The surface this nanobody covers is a patchwork of strands and loops on a lipocalin-like domain-containing protein from Flavobterium. Several phenylalanines sit in the loops, and around them lies a mix of acidic, basic and amide side chains, along with a methionine and a proline.

Target sequence: MKKIGLLLFVLLLISCHSNVKKEDVTKLNGYWEIKQVKFSTGKTKDYKVNETIDYFELKDKHGFRQKVMPQFDGKFQTNGIRENIKVIEKNNAVFIEYNTKFGKWKEEIITIDDSTLVLKNKEKIEYTYKKFKPFSFK

Starting nanobody: QVQLQESGGGLVEAGGSLRLSCLGSGLTFGISLMGWFRQAPGKEREFVASIRISDGYTNYADSVKGRFTISRDNAKNTVYLQMSSLKPEDTAVYYCAGTAGLSSVVWGQGTQVTVSS

The predicted pose of the binder on its target:
């Protein structure tokens, strides 16, 4: 028990090593709900009540991000505003580059899997998201 | 722990009116959408109406537009469904639903509405 538990813990630490590749970014597609912001000072802000979420659409490393509001009829309300994105790799790190009429910036993908997304900006602010599943009422 | 309690169901003649109420407890930090669904015997549960708690934005199924009105009273943690011009096809169990931070759906117990011809 203890030896098996220690082995599993060590394996989890190894799997948590940041090794995001360009191929992993297809998991970005879909809907993501912000759960936490961690500031460079170490302070955190948790999000418990969200009305909007982020939608990413990515094809061949190009696409957009859009803010949307889920509805009970399974539809999403939006203003139609899309932020163009491009996924780039630099120095063994993977970034989302945003290009809008209001500016250009990037965020590093720290973590991406089927349920979790962590993005980090140049001010070292980390944004933690969980995958949003469309409502099911059947 | 968020809980939803429905009331106001009953028997009513066609053309009549009923008001359903949904009282939420534990809502102060967990619910962003509330709404109503209904299920007739032998049918799947279907969307009826919803309201966003922060700004009151409403949405309705086409089958009830112009006849049903959803509203809220934030001081009482209550959402209402005012049903007017009721038809026999509105007969169903009506369920209140709410989202707990957009990650899950909480359901009430249901209240029967029966519309006689």
């Amino acid at each position: 028990m203890k030896k098996i538990g220690l082995l599993l813990f060590v394996l989890l630490l190894i799997s948590c090593h940041s090794n995001v590749k360009k191929e992993d970014v297809t998991k970005l597609n879909g809907y993501w709900e912000i759960k936490q912001v961690k500031f460079s000072t170490g302070k955190t802000k948790d999000y418990k009540v969200n009305e909007t979420i982020d939608y990413f659409e990515l094809k061949d490393k190009h696409g957009f991000r859009q803010k949307v509001m889920p509805q009970f009829d399974g539809k999403f309300q939006t203003n139609g505003i899309r932020e163009n994105i491009k996924v780039i790799e630099k120095n063994n790190a993977v970034f989302i580059e945003y290009n809008t009429k209001f500016g250009k910036w990037k965020e590093e993908i720290i973590t991406i899997d089927d349920s979790t997304l962590v993005l980090k900006n140049k001010e070292k602010i980390e944004y933690t998201y969980k995958k949003f599943k469309p409502f099911s009422f059947k | 722990q968020v809980q939803l309690q429905e009331s106001g169901g009953g028997l009513v003649e066609a053309g009549g009116s009923l008001r359903l109420s949904c009282l939420g407890s534990g809502l102060t930090f967990g619910i962003s959408l509330m709404g109503w669904f209904r299920q007739a015997p032998g049918k799947e549960r279907e969307f009826v109406a919803s309201i966003r708690i922060s700004d009151g934005y409403t949405n309705y199924a086409d089958s009830v537009k112009g006849r049903f009105t959803i509203s809220r009273d934030n001081a009482k943690n209550t959402v209402y469904l005012q049903m007017s011009s009721l038809k026999p096809e509105d007969t169903a169990v009506y369920y209140c639903a709410g989202t707990a931070g957009l990650s899950s759906v909480v359901w009430g117990q249901g209240t029967q509405v029966t519309v006689s011809s």

Every structure here is a computed model, and every gain or loss in binding is a prediction that no experiment has checked. Residues are numbered sequentially along each chain, not by an antibody scheme. Each candidate is made from, and compared with, the best design so far, called the template.

At the start, binder residues L33, F37, F47, S50, A97 and T99 gather around the target's F72. CDR2 faces target E51, M69, D73 and Q77, while CDR3 and the nearby framework cover target F135 and F137.

## Candidate 1: D55S

D55S, in CDR2, is predicted to improve binding. Neither the aspartate nor the serine holds a steady contact with the target in these models, but their surroundings shift. Binder R52 gives up a hydrogen bond to target Q77, forming a salt bridge with E51 and a hydrogen bond to the backbone of P70. Removing a negative charge may make this loop a better match for the acidic E51. D55S enters the template.

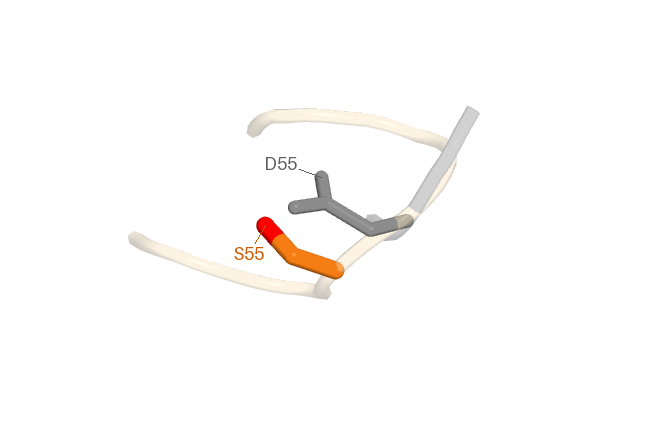
D55S, with the old side chain in gray and the new in orange; target residues, blue in these close-ups, are too distant to appear here. These views use one predicted model apiece and draw its polar contacts as dashes; the text counts only contacts that most of the models share.

## Candidate 2: R52D and Y57H

Together, the CDR2 mutations R52D and Y57H are predicted to impair binding severely. In the template, R52 engages target E51, M69 and P70, and Y57 rests against target Q77. The mutant cannot be placed reliably on the target, so there are no new contacts to inspect. Repulsion between D52 and the target's E51 is a plausible cause, although the two mutations cannot be separated. Both are dropped.

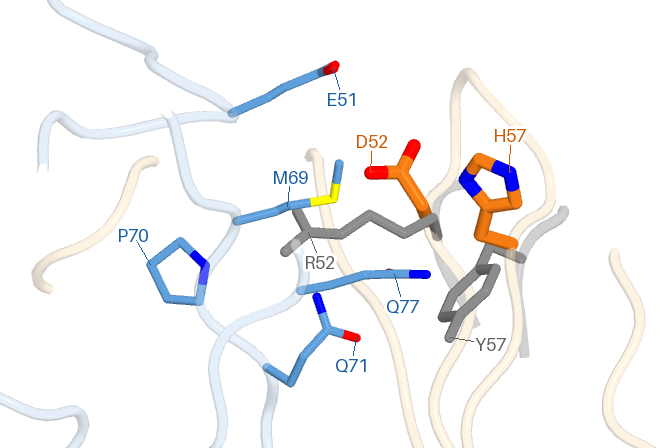
R52D and Y57H, shown with target E51, M69, P70, Q71 and Q77.

## Candidate 3: R52Y

With R52Y, binding is predicted to improve. Tyrosine cannot form the salt bridge to target E51, but it keeps the hydrogen bond to the P70 backbone and lies against E51, M69 and P70. Nearby, binder L33 picks up target F135, S32 bonds to the backbone of target N50, and the S54 backbone bonds to target E51.

A positive charge is apparently unnecessary here. A broad ring with a hydroxyl offers both packing and hydrogen bonding, which seems to suit this patch. R52Y joins D55S in the template.

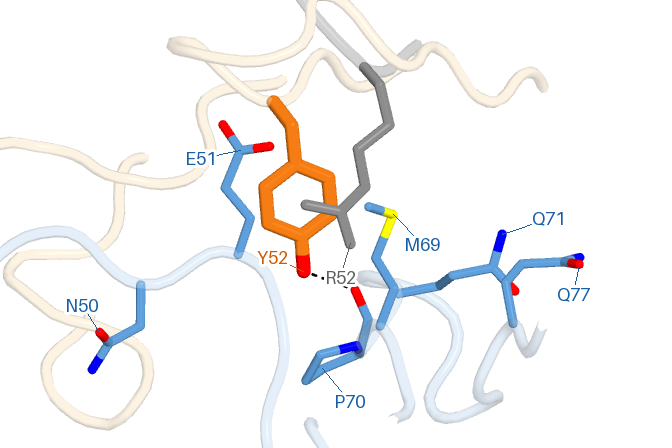
R52Y among target residues N50, E51, M69, P70, Q71 and Q77.

## Candidate 4: G30L

G30L, in CDR1, leaves predicted binding about the same. Like the glycine before it, leucine only grazes target K48 and V49, so its extra hydrophobic surface finds little to cover. Elsewhere, binder N59 gains contact with target Q71, and the backbone of binder L102 loses a hydrogen bond to target E33. The template keeps G30.

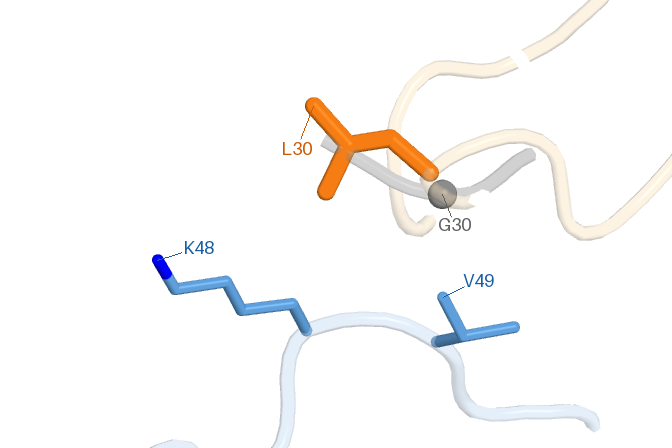
G30L beside target K48 and V49.

## Candidate 5: S54R

The CDR2 mutation S54R makes no appreciable difference to predicted binding. Both residues touch target E51 and hydrogen bond to it through their backbone. An arginine beside a glutamate might suggest a salt bridge, but none appears. Since the hydrogen bond comes from the main chain, the side chain probably matters little in this swap. S54 stays.

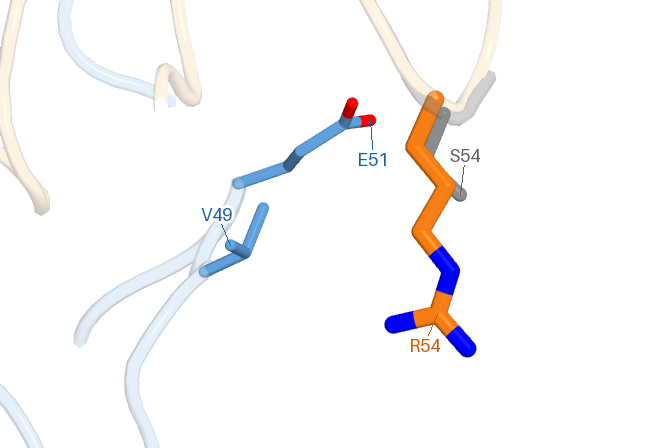
S54R next to target V49 and E51.

## Candidate 6: M34R

M34R, in CDR1, is predicted to impair binding. Either side chain makes only glancing contact with target F72, and the changes occur elsewhere. The backbone of binder G30 and I31 forms new hydrogen bonds, while binder S32 loses its bond to target N50 and L102 loses contacts with target E33 and N50. Arginine may disturb the way CDR1 sits, an indirect effect from a residue hardly in the interface. M34 is retained.

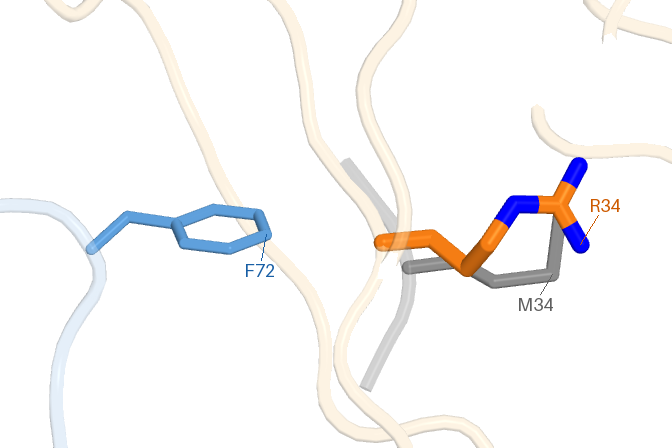
M34R with target F72.

## Candidate 7: L33H and I53T

Pairing L33H in CDR1 with I53T in CDR2 is predicted to impair binding sharply. Leucine contacts the rings of target F72 and F135, whereas histidine touches Q71 and F72 and leaves F135. Binder A97 also comes away from F72, and S32 loses its bond to the backbone of target N50.

Position 53 only brushes target E51 before and after. That makes the more polar residue at 33 the likelier cause, though this pair cannot prove it. Neither mutation is kept.

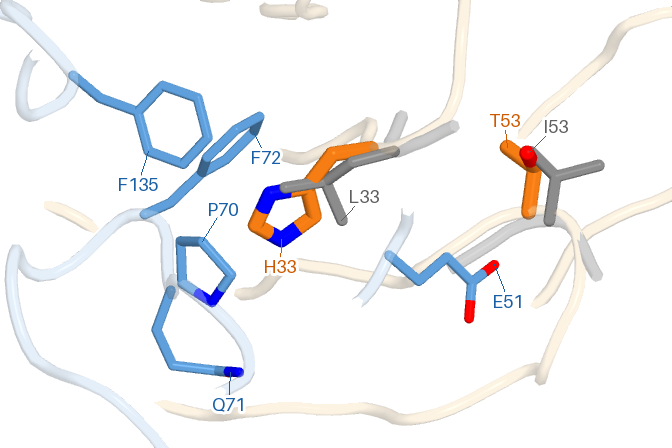
L33H and I53T, with target E51, P70, Q71, F72 and F135.

## Candidate 8: L33Q

On its own, L33Q is predicted to impair binding greatly. Glutamine still touches target F72 and even adds a hydrogen bond to the P70 backbone, but the F135 contact disappears. Binder A97 and S32 lose the same contacts as in the previous candidate.

This time position 33 is isolated. The likely lesson is that a hydrogen bond does not repay the loss of a nonpolar side chain against aromatic rings, especially as an amide must shed water to enter such a site. L33 remains.

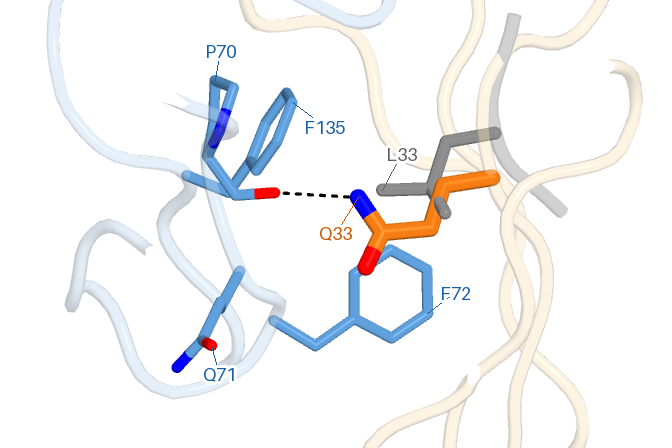
L33Q near target P70, Q71, F72 and F135.

## Candidate 9: G30Q and G101D

Predicted binding holds roughly level with G30Q in CDR1 and G101D in CDR3. Glutamine makes fuller contact with target V49 than glycine does. At 101, a main-chain hydrogen bond with target K48 is lost, and the new aspartate sits close to the similarly charged target E33. A gain and a penalty may cancel, or both may be small. The template is unchanged.

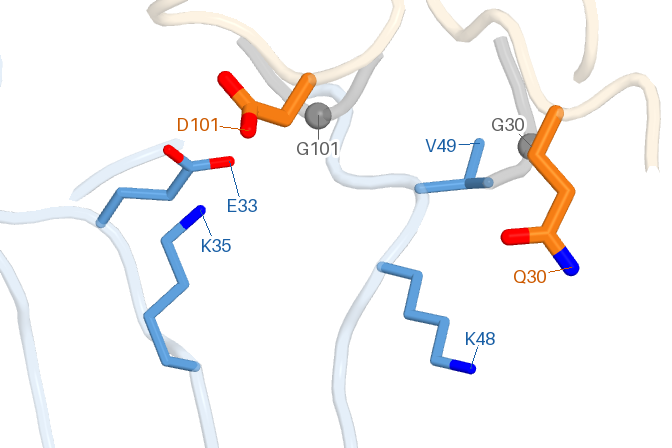
G30Q and G101D, with target E33, K35, K48 and V49.

## Candidate 10: Y52L

Y52L, back in CDR2, is predicted to impair binding. Leucine preserves the packing against target E51 and M69, but loses both the packing against P70 and the hydrogen bond to its backbone. Arginine and tyrosine each supply that bond, and tyrosine also covers the proline. Hydrophobic contact with E51 and M69 alone therefore seems to be only part of the job. Y52 stays.

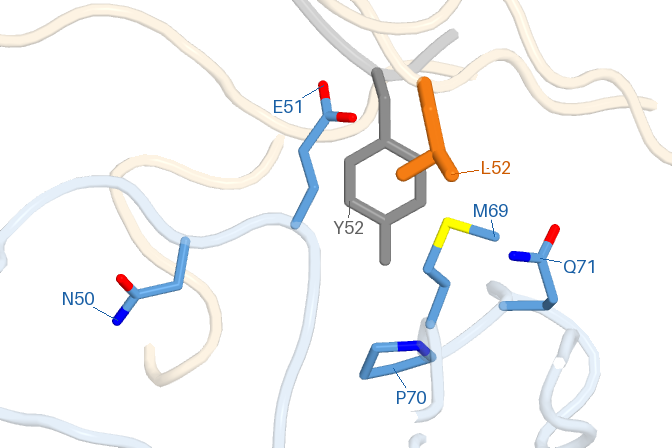
Y52L amid target N50, E51, M69, P70 and Q71.

## Candidate 11: S55I

S55I has essentially no effect on predicted binding. In the current template, S55 hydrogen bonds to target E51 through both its side chain and its backbone. Isoleucine replaces those bonds with packing against the same glutamate. Binder Y52 and S54 give up some contact, while the backbone of binder S103 gains a bond to target E33. The exchange appears to come out even, and serine is kept.

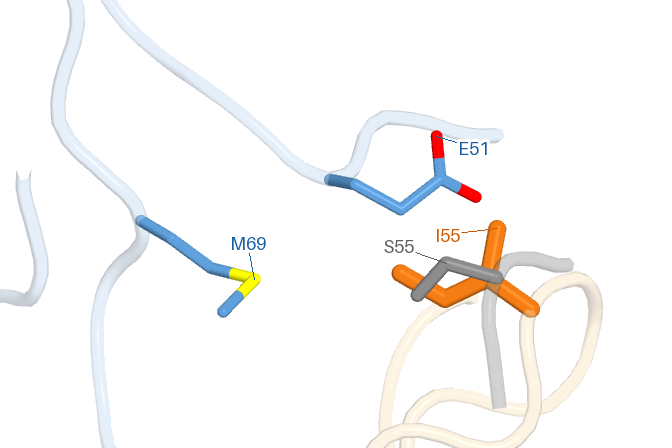
S55I alongside target E51 and M69.

## Candidate 12: S50V

The CDR2 mutation S50V is predicted to impair binding by a wide margin. Serine and valine both lie against target F72. Binder Y52 loses its packing against target P70 and some hydrogen bonds shift, but similar changes occur in neutral candidates, so the contacts do not explain a drop this large. Perhaps a branched, wholly nonpolar side chain fits poorly near the backbone of F72. The mutation is discarded.

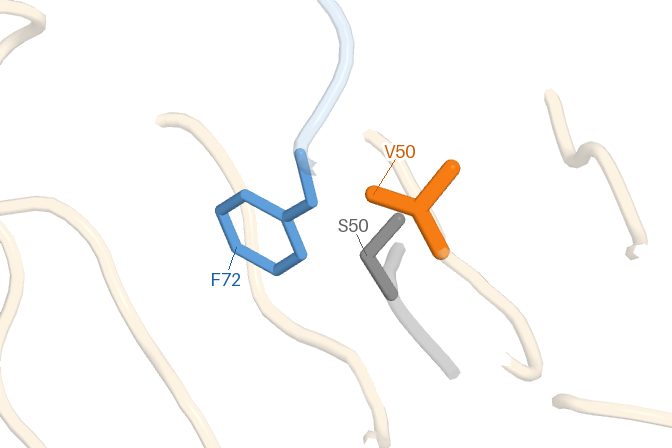
S50V against target F72.

## Candidate 13: F29S and S50N

Combining F29S in CDR1 with S50N in CDR2 is predicted to improve binding. The binder's new N50 keeps the packing against target F72 and adds hydrogen bonds to Q71 and the F72 backbone. Binder N59 also settles against Q71. Position 29 stays at the margin, skimming target K48 before and V49 after.

The contacts point to S50N, whose amide reaches polar partners that serine does not engage and valine cannot bond to. Neither mutation is tested alone, however, so that credit is an inference. Both enter the template.

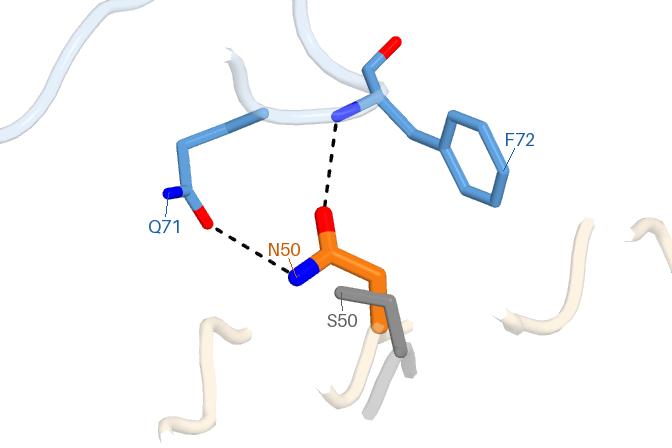
S50N with target Q71 and F72.

## Candidate 14: L33R and A100T

L33R in CDR1, together with A100T in CDR3, is predicted to impair binding. Arginine behaves much like glutamine at this position, touching target F72 and bonding to the P70 backbone while abandoning F135. Once again, binder A97 leaves F72 and S32 loses its bond to target N50. Position 100 has no stable target contact in either form. The pattern fits a preference for a nonpolar residue at 33, though A100T may contribute. Neither is adopted.

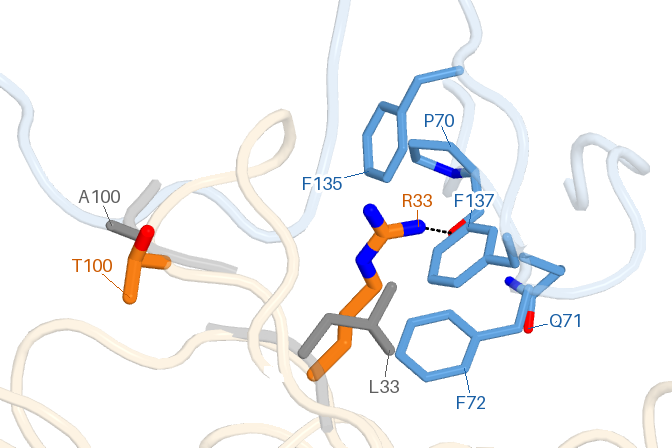
L33R and A100T, with target P70, Q71, F72, F135 and F137.

## Candidate 15: S55H

The single mutation S55H is predicted to impair binding. Histidine keeps a side-chain hydrogen bond to target E51 and reaches M69, but the backbone bonds from binder positions 54 and 55 to E51 are lost, with S54 bonding through its side chain instead. Farther away, binder T99 slips off target F135, and L102 off target E33.

Isoleucine also loses those backbone bonds without a predicted penalty, so they are unlikely to be the whole explanation. Accommodating the ring may shift the binder enough to loosen CDR3. S55 remains.

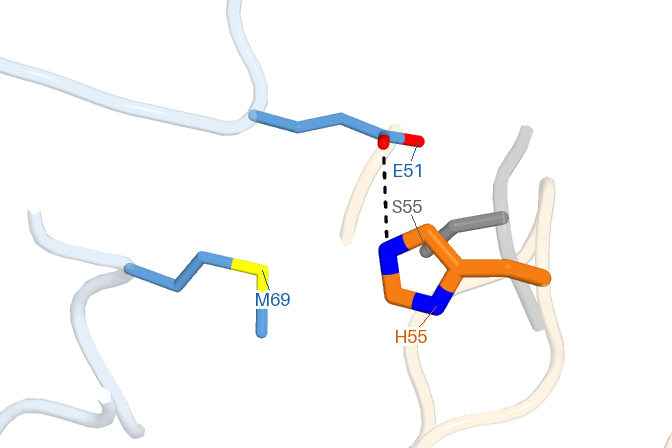
S55H beside target E51 and M69.

## Candidate 16: N59R and V105W

Introducing N59R in CDR2 and V105W in CDR3 is predicted to impair binding. Arginine turns a hydrogen bond with target D73 into a salt bridge and lies along Q71, D73 and K75. Tryptophan contacts target F137, just as valine does. Apart from the lost bond between binder S32 and target N50, the contacts offer little reason for the decline, and it cannot be assigned to either mutation. Both are left out.

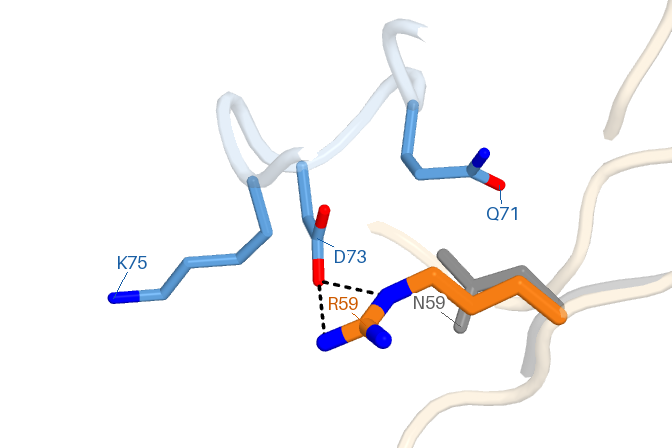
N59R with target Q71, D73 and K75.

## The final design

The best design is candidate 13, which carries F29S, S50N, R52Y and D55S. It is predicted to bind far better than the starting nanobody, and its interface is modelled with confidence.

Final sequence: QVQLQESGGGLVEAGGSLRLSCLGSGLTSGISLMGWFRQAPGKEREFVANIYISSGYTNYADSVKGRFTISRDNAKNTVYLQMSSLKPEDTAVYYCAGTAGLSSVVWGQGTQVTVSS

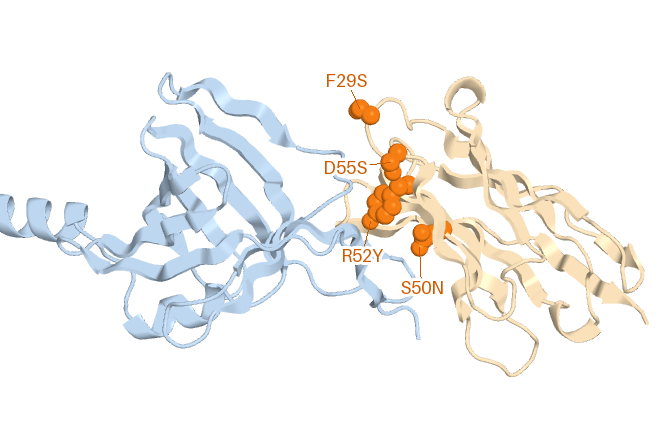
The whole final complex, with the target in pale blue, the binder in pale orange and the side chains that differ from the start as orange spheres.

## What this target wants

The predictions favor a binder that encloses the target's phenylalanines. Binder L33, F37, F47, N50, A97 and T99 surround target F72. L33 and T99 also cover F135, while F37, V105 and W107 cover F137. Leucine is the preferred residue tried at 33: every candidate with a polar or charged replacement fares worse, even when it adds a hydrogen bond.

Next to that core, the models favor CDR2 side chains that both pack and hydrogen bond. Tyrosine at 52 spans target E51, M69 and P70, and asparagine at 50, introduced alongside F29S, bonds to target Q71 and the F72 backbone. Serine or isoleucine serves at 55, while binder Y57 and N59 hold target Q77 and D73. Positions 30 and 54 tolerate the larger residues tried, with no evident benefit.

The predictions argue against valine at binder position 50, arginine at 34, leucine at 52, and aspartate or histidine at 55, as well as the pairs R52D with Y57H and N59R with V105W. Placing arginine near the target's acidic residues brings no predicted gain in these candidates. What the models reward is nonpolar cover for the aromatic rings, bordered by neutral side chains that reach the target's backbone.